The target is a Crp/Fnr family transcriptional regulator from Listeria.

Target sequence: MYSKDTLEIFSSNKNIIKMLKKEIKFNSYTHQERIKKGDRVELRSSYNEYVYLVTSGYMKYNHDLNYTDQYQFLISPGDIATLRLYDEMSTNRPACIALTDVVWWKIDFNFFKNVMLAEDPKNIILTYHMEVSRDKLYTNYLQNLLNSKQRVLLCILMFLDKGFHKSDNIIELPNFISYPLLAEFSSTSKTYTSDILSDLRKSEILVSTSKPWIITDVKKFMNIIEDEGVPKLY

Starting nanobody, numbered sequentially along its chain: EVQLVESGGGLVQPGGSLRLSCTASGMDLEYYTTGWYRQAPGNQRELAATITTYDEIYYADSVKGRFTISRDKNTVYLQMNSLKPEDTAVYYCHLAYKGRGLRRNHYWGQGTQVTVSS

Here is the predicted structure of the unmutated complex.
């Protein structure tokens, strides 16, 4: 049983990069890329060619199972954007869509694997990042058990956790949030999502007249989360 | 087990400088979001400066250009130049990290007083 701090530090992007930098061939197989807001990065469906370590910015991850780009979870700084160990089904065309400008490390998969075999023979890093992925999938499962209001509030709670603390009770939400994105992430209509946001503004909890959106009374928002029975996952 | 020990506060005249330090024993601060908040009398505790685990730095508009945050392995610093009376506050060291699961954890120091007056 690993302590929380030890597991996260060992599995961090900083530590992964430190391990890779021990190799003379680091610059041949690893480089930073910038992804512009709105860009779509299509992932190869049949094999892992690269590992992507996100250092700044946010993306949404889409699975496209012969449908439109509907299904998402958030990719945050510190995440591995994708790490696939097997061929995907031919109908699955995953992509990452940048919600902000993004910087990531693009690492040759075989180089990554060979360094990890030497530096992390117990696969602690891979296991940690698979657990992060499992937690995201569990959150998506829980949304199927929630009503529309609860789903919208849960998504706002996720963005609040990613937010910038202006004070003890005031948090600036990430710049990329919008009511269409919130509707998308919560699988809720734009109209109903807008109604919930309007209620929060009337309660003097949300200021959304310009970006960034601000939760001006976090304590009051958290009381609504509790009263509505929203799981406090964030 | 986490102890955040702040130092460097005091009384200074307008236009002066102070350097705050916060030592986190047994921790490597490169793996944590660290920063400084301040609380003037009658106000909420507000952010002054922060540096993320990915070396992204943010300053409040009121201190931008005058304050500089930096860190080494165990210590986060706040260099405060061109101090004004409105900078008078208790300054708190802050440490945050993404805990296991989806929720972040926060730790605070006890605070150090900065007073800017003639």
């Amino acid at each position: 049983m690993y302590s929380k701090d030890t597991l996260e530090i060992f599995s961090s992007n900083k530590n992964i990069i430190k391990m890779l930098k021990k190799e003379i061939k680091f610059n041949s197989y690893t480089h930073q890329e910038r992804i512009k807001k709105g860009d779509r990065v299509e992932l190869r469906s049949s094999y892992n060619e690269y590992v992507y370590l996100v250092t700044s910015g946010y993306m949404k991850y889409n699975h496209d199972l012969n449908y439109t780009d509907q299904y998402q979870f958030l990719i945050s700084p510190g995440d591995i954007a994708t790490l696939r160990l097997y061929d995907e089904m031919s109908t699955n065309r995953p992509a990452c869509i940048a919600l902000t400008d993004v910087v990531w490390w693009k690492i040759d998969f075989n180089f990554f694997k060979n360094v990890m075999l030497a530096e992390d023979p117990k696969n602690i890093i891979l296991t940690y990042h698979m657990e992060v992925s499992r937690d995201k999938l569990y959150t998506n499962y829980l949304q199927n058990l929630l009503n529309s209001k609860q789903r919208v509030l849960l998504c706002i709670l996720m963005f609040l956790d990613k937010g910038f603390h202006k004070s003890d009770n005031i948090i600036e939400l990430p710049n990329f949030i919008s009511y269409p994105l919130l509707a998308e992430f919560s699988s809720t209509s734009k109209t109903y999502t807008s109604d919930i946001l309007s209620d929060l503004r009337k309660s003097e909890i949300l200021v959304s007249t310009s970006k960034p959106w601000i939760i001006t009374d976090v304590k009051k928002f958290m009381n609504i989360i509790e009263d509505e029975g929203v799981p406090k996952l964030y | 087990e986490v102890q955040l020990v702040e130092s460097g506060g005091g009384l200074v005249q307008p236009g002066g400088s102070l350097r705050l330090s916060c030592t986190a024993s047994g921790m490597d601060l490169e793996y944590y979001t660290t920063g400084w908040y301040r609380q003037a009398p009658g106000n909420q505790r507000e952010l002054a400066a922060t540096i993320t685990t990915y070396d992204e730095i943010y300053y409040a508009d009121s201190v931008k250009g005058r304050f500089t945050i930096s860190r080494d392995k165990n210590t986060v610093y706040l260099q405060m130049n061109s101090l004004k009376p409105e900078d008078t506050a208790v300054y708190y060291c802050h440490l945050a990290y993404k805990g296991r699961g989806l929720r972040r954890n926060h730790y605070w120091g006890q605070g150090t007083q900065v007073t800017v007056s003639s």

Every structure and effect described here is a computed prediction, not a measurement.

## Candidate 1

Is Y32->N + G99->K + R100->K predicted to help binding, hinder it, or neither? A large hindrance.

In the starting binder, Y32 of CDR1 hydrogen-bonds to the target's D5 and lies against I9. In CDR3, G99 grazes the target's E8, and R100 forms a salt bridge with E131. The variant cannot be placed reliably on the target, so its contacts offer no explanation. The starting design remains the running best.

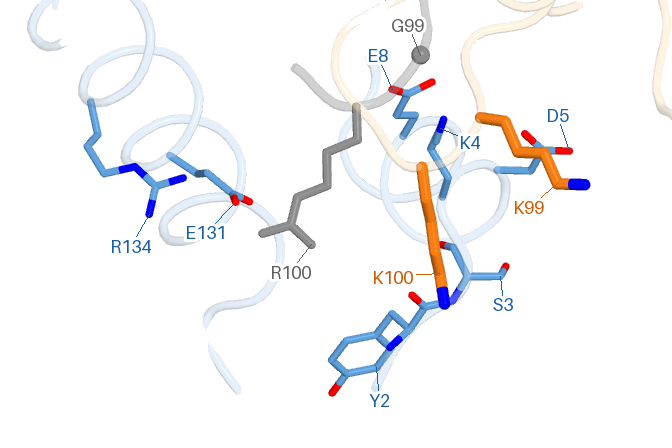
R100->K and G99->K laid onto the earlier pose near the target's K4, E8 and E131, with old side chains gray, new ones orange and target residues blue. Dashes in these pictures mark polar contacts in a single prediction; the text follows the consensus of the predictions, so the two can differ.

## Candidate 2

Is T53->Q + Y54->H + Y97->F expected to compromise binding? No, it strengthens predicted binding greatly.

In CDR2, Q53 keeps the backbone hydrogen bond to the target's K14. H54 still rests on the target's P77, and bonds to that residue's backbone instead of G78's. In CDR3, F97 gives up a hydrogen bond to the target's D5 but adds I9 to its contacts with D5 and E8, plausibly because a plain aromatic ring suits that hydrophobic neighbour. The binder's R103 also gains a salt bridge with the target's E8. The three substitutions share the credit and are carried forward.

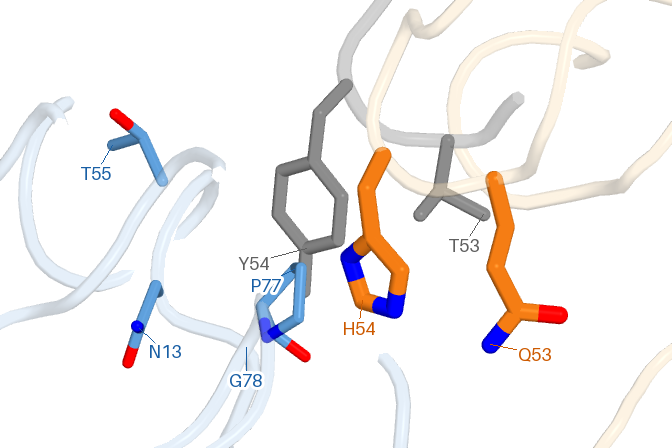
Y54->H and T53->Q beside the target's N13, T55, P77 and G78.

## Candidate 3

Is the E30->D + I57->L + N105->T variant predicted to improve on the running best? Yes, an improvement.

In CDR1, E30 forms a salt bridge with the target's K18. The shorter D30 pairs with K14 instead, concentrating charge, packing and the existing backbone hydrogen bond on one lysine. Position 57 in CDR2 makes no lasting contact either way, and position 105 in CDR3 only brushes the target's D5. D30 is the likeliest contributor, though it is not tested alone. All three are kept.

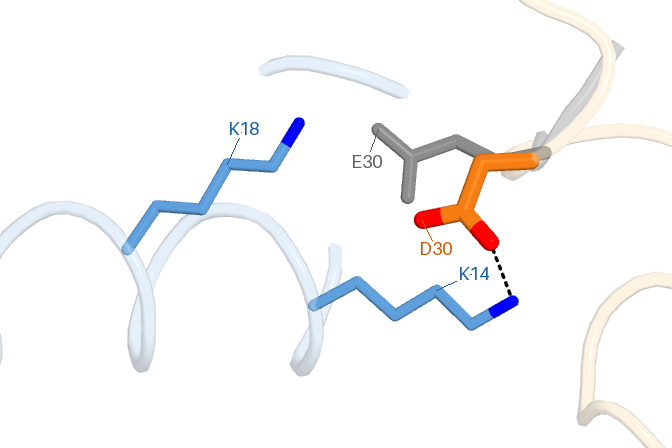
E30->D with the target's K14 and K18.

## Candidate 4

Is H106->Q predicted to be affinity-enhancing, affinity-reducing or affinity-neutral? Affinity-enhancing.

Neither the running best's histidine nor the new glutamine holds a contact with the target, so the effect appears indirect. Elsewhere in CDR3, L102 settles against the target's D161 and K232 and R104 against H165, while K98 loses a hydrogen bond to the target's D161 backbone. The loop may simply sit better. Q106 joins the running best.

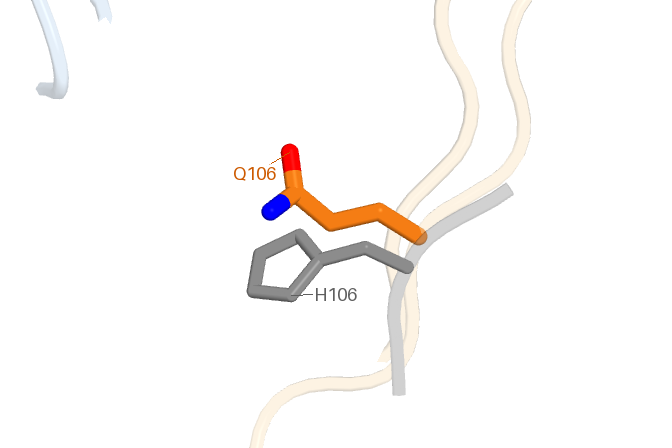
H106->Q, with no target residue close enough to draw.

## Candidate 5

Compared with the running best, does the Y58->A version have better predicted binding? No, it declines.

The binder's Y58, in CDR2, lies against the target's F164 and E172 and hydrogen-bonds to E172. Alanine has neither ring nor hydroxyl and loses these contacts. Framework hydrogen bonds to the target's H165, K166 and S167 also disappear, suggesting that the tyrosine steadies this whole edge. Y58 stays.

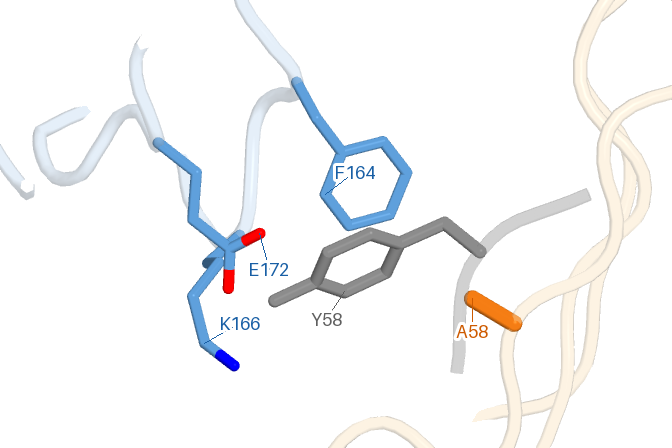
Y58->A near the target's F164, K166 and E172.

## Candidate 6

Does D30->E + F97->P + R104->S hurt predicted binding? Yes, severely.

E30 returns its salt bridge from the target's K14 to K18. Proline at 97 only skims the target's D5, where phenylalanine covers D5, E8 and I9, and S104 loses arginine's contact with H165. The binder shifts on the target, perhaps because CDR3 loses two supports at once. None of the three is kept.

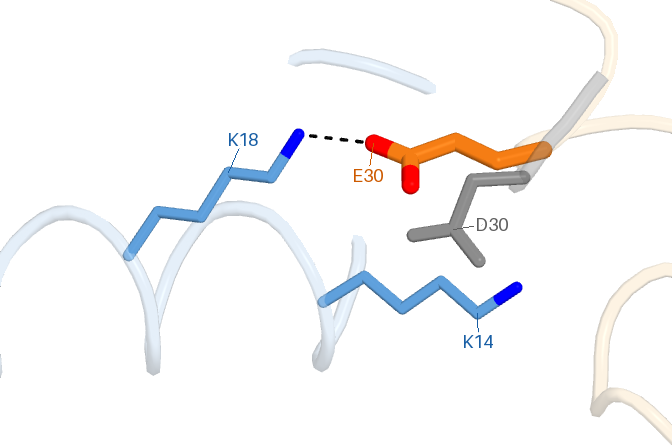
D30->E with the target's K14 and K18.

## Candidate 7

What is the predicted verdict on D30->Q + R100->S + R103->H: a help, a hindrance, or neither? A major hindrance.

The binder's R100 forms salt bridges with the target's E131 and D135, and R103 with D5 and E8. Neither replacement maintains any contact. Neutral Q30 still touches the target's K14 but cannot form a salt bridge. Losing charge pairing at three positions probably explains the drop, and the running best stands.

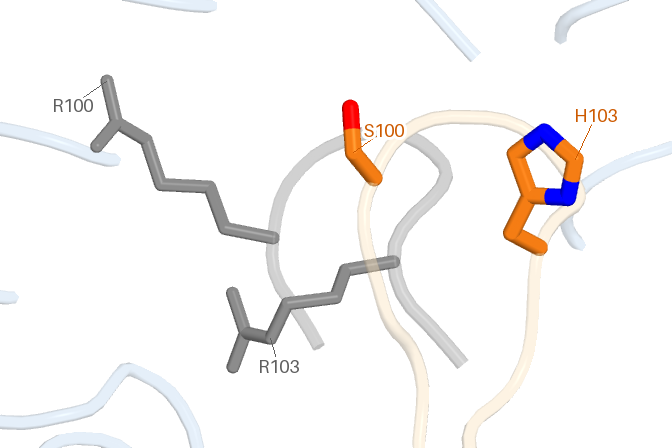
R100->S and R103->H, with the old binder laid onto the new pose and no target residue close enough to draw.

## Candidate 8

Does G99->Y compromise binding in the prediction? Yes, it does.

Glycine hardly meets the target's E8, whereas tyrosine lies against K4, D5 and E8. Yet the binder's R103 loses its salt bridge with the target's D5, and L102 its contact with D161. A side chain here may disturb a loop shape that glycine permits, so the added contact brings no net benefit. G99 is retained.

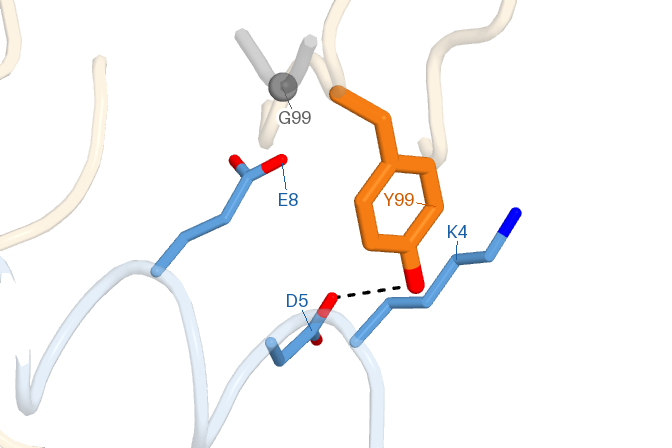
G99->Y beside the target's K4, D5 and E8.

## Candidate 9

Is the D28->S + T50->I + G99->A variant expected to bind better than the running best? No, it is a long step backward.

Little changes locally. S28 in CDR1 loses a marginal contact with the target's K18, I50 in CDR2 rests on F164 as threonine does, and A99 still only grazes E8. Elsewhere, the binder's D30 loses its salt bridge with the target's K14. The substituted residues' own contacts do not explain so large a decline, and all three are dropped.

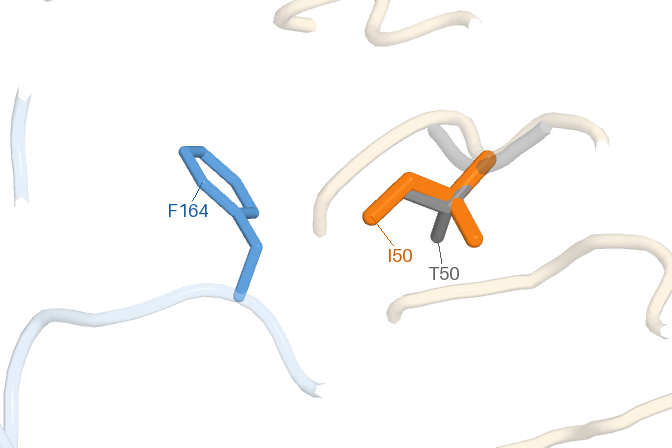
T50->I next to the target's F164.

## Candidate 10

Would you class Y31->F + Q53->K + K98->N as raising predicted affinity, lowering it, or leaving it alone? Lowering it.

In CDR1, F31 keeps contact with the target's I9 and K14 and adds N15, but lacks the hydroxyl that bonds to K18. K53 preserves the backbone bond to the target's K14. In CDR3, N98 trades lysine's salt bridge with the target's D161 for contact with H165. The lost polar pairings may outweigh the new packing. The running best is unchanged.

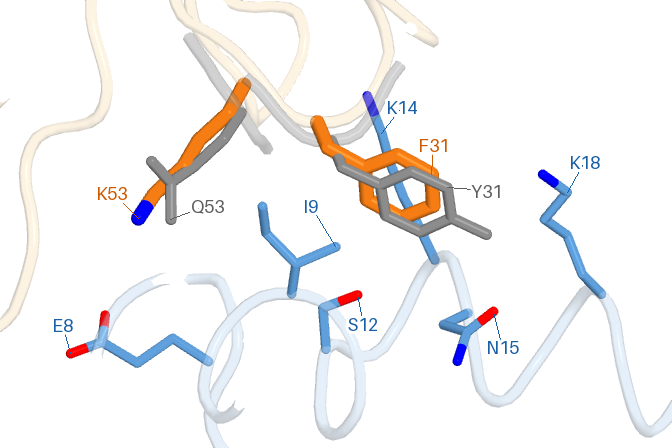
Y31->F and Q53->K near the target's I9, K14, N15 and K18.

## Candidate 11

Against the running best, does Y58->Q + G99->W + L102->R improve modelled binding? No, it falls sharply.

Q58 still touches the target's F164 but loses E172. W99 lies against the target's K4 and E8, and R102 moves from D161 and K232 to L233 and Y234. The binder's K98 also loses its salt bridge with the target's D161. Changes at 58 and 99 each lower predicted binding alone, so R102's part is uncertain. All three are discarded.

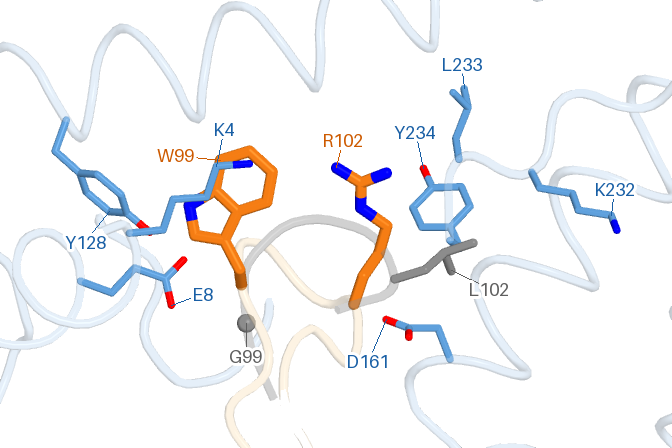
L102->R and G99->W among the target's K4, E8, D161, K232, L233 and Y234.

## Candidate 12

Is D30->N + G99->D + L102->W expected to hurt binding? Yes, it hurts.

Uncharged N30 keeps only the backbone bond to the target's K14. D99 finds no lasting partner, and W102 merely brushes the target's Y234 instead of resting on D161 and K232. The binder's R100 also loses its backbone bond to the target's E8, which would fit another disturbance of CDR3. Nothing is carried forward.

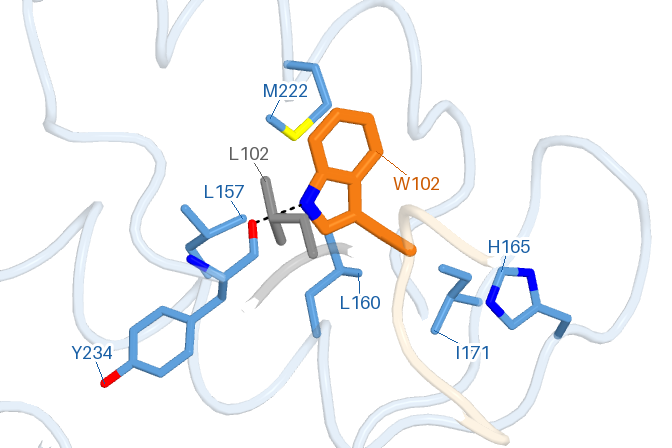
L102->W, with the old binder laid onto the new pose, near the target's L160, M222 and Y234.

## Candidate 13

Should Y31->H + G101->N + L102->I be a help, a hindrance, or neither for predicted binding? A serious hindrance.

H31 keeps the target's I9 but loses K14 and K18. In CDR3, N101 skims the target's K4 rather than D161 and L233, and I102 makes no stable contact despite being leucine's isomer. The binder's R103 loses its salt bridge with the target's E8. The loop tip seems sensitive to shape, although no single cause is isolated. The running best holds.

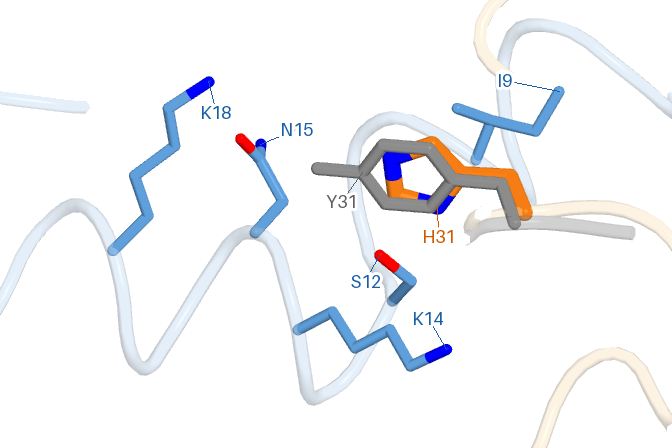
Y31->H near the target's I9, K14 and K18.

## Candidate 14

Is predicted binding compromised by Y32->F + H54->S + K98->P? Yes, heavily.

F32 lies against the target's I9 just as tyrosine does. The small S54 loses both the packing and the hydrogen bond at the target's P77, and P98 cannot form the salt bridge with D161. The binder shifts, and its D30 and D55 lose their salt bridges with the target's K14. Positions 54 and 98 are the likelier causes, but all three substitutions are set aside.

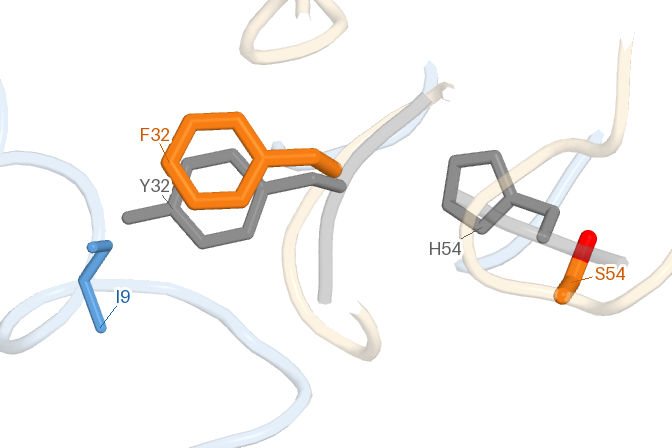
H54->S and Y32->F, with the old binder laid onto the new pose and the target's I9 drawn.

## Candidate 15

Is the Y31->R + Y58->F + F97->P variant a predicted improvement on the running best? No, a big step backward.

The substitutions remove two rings that lie against the target's I9, along with the hydroxyl that bonds to its E172. Arginine also puts positive charge near the target's K14 and K18. No dependable bound structure emerges, so these explanations remain conjecture, and the variant is not kept.

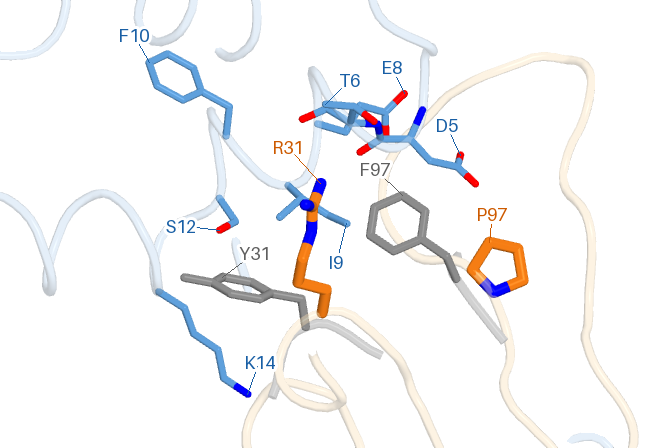
Y31->R and F97->P laid onto the earlier pose near the target's D5, E8, I9 and K14.

## The overall best design

Candidate 4 is the overall best, carrying E30->D + T53->Q + Y54->H + I57->L + Y97->F + N105->T + H106->Q. Its interface is modelled with confidence, and its predicted binding is far better than the starting design's.

Final sequence: EVQLVESGGGLVQPGGSLRLSCTASGMDLDYYTTGWYRQAPGNQRELAATITQHDELYYADSVKGRFTISRDKNTVYLQMNSLKPEDTAVYYCHLAFKGRGLRRTQYWGQGTQVTVSS

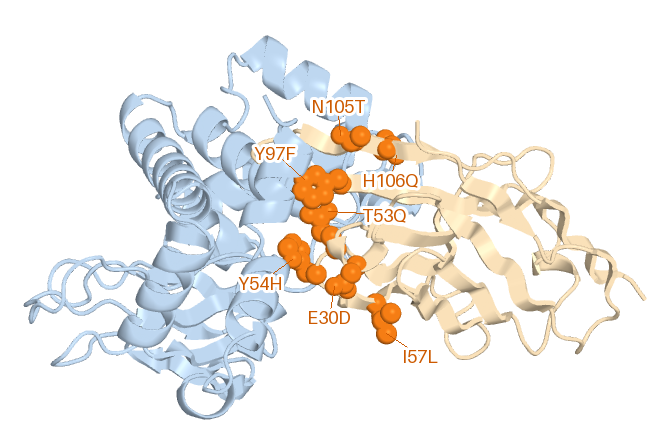
The final complex, with the target pale blue, the binder pale orange and side chains that differ from the start as orange spheres.

## What this target wants from a binder

The predictions favor matched charges: aspartates at binder positions 30 and 55 for the target's K14, lysine at 98 for D161, and arginines at 100 for E131 and D135 and at 103 for D5 and E8.

They also favor aromatic residues at binder positions 31, 32 and 97 around the target's I9, with Y31's hydroxyl reaching K18. The binder's H54 suits the target's P77, and its Y58 suits F164 and E172, beside the framework's hydrogen bonds to the target's H165, K166 and S167. In CDR3, the preferred design has glycine at 99, leucine at 102 and glutamine at 106.

The predictions argue against adding a side chain at binder position 99, shrinking Y58, neutralising the paired charges, or putting proline at 97 or 98. Only Q106, Y58 and G99 are supported by single substitutions, so the other preferences are less certain.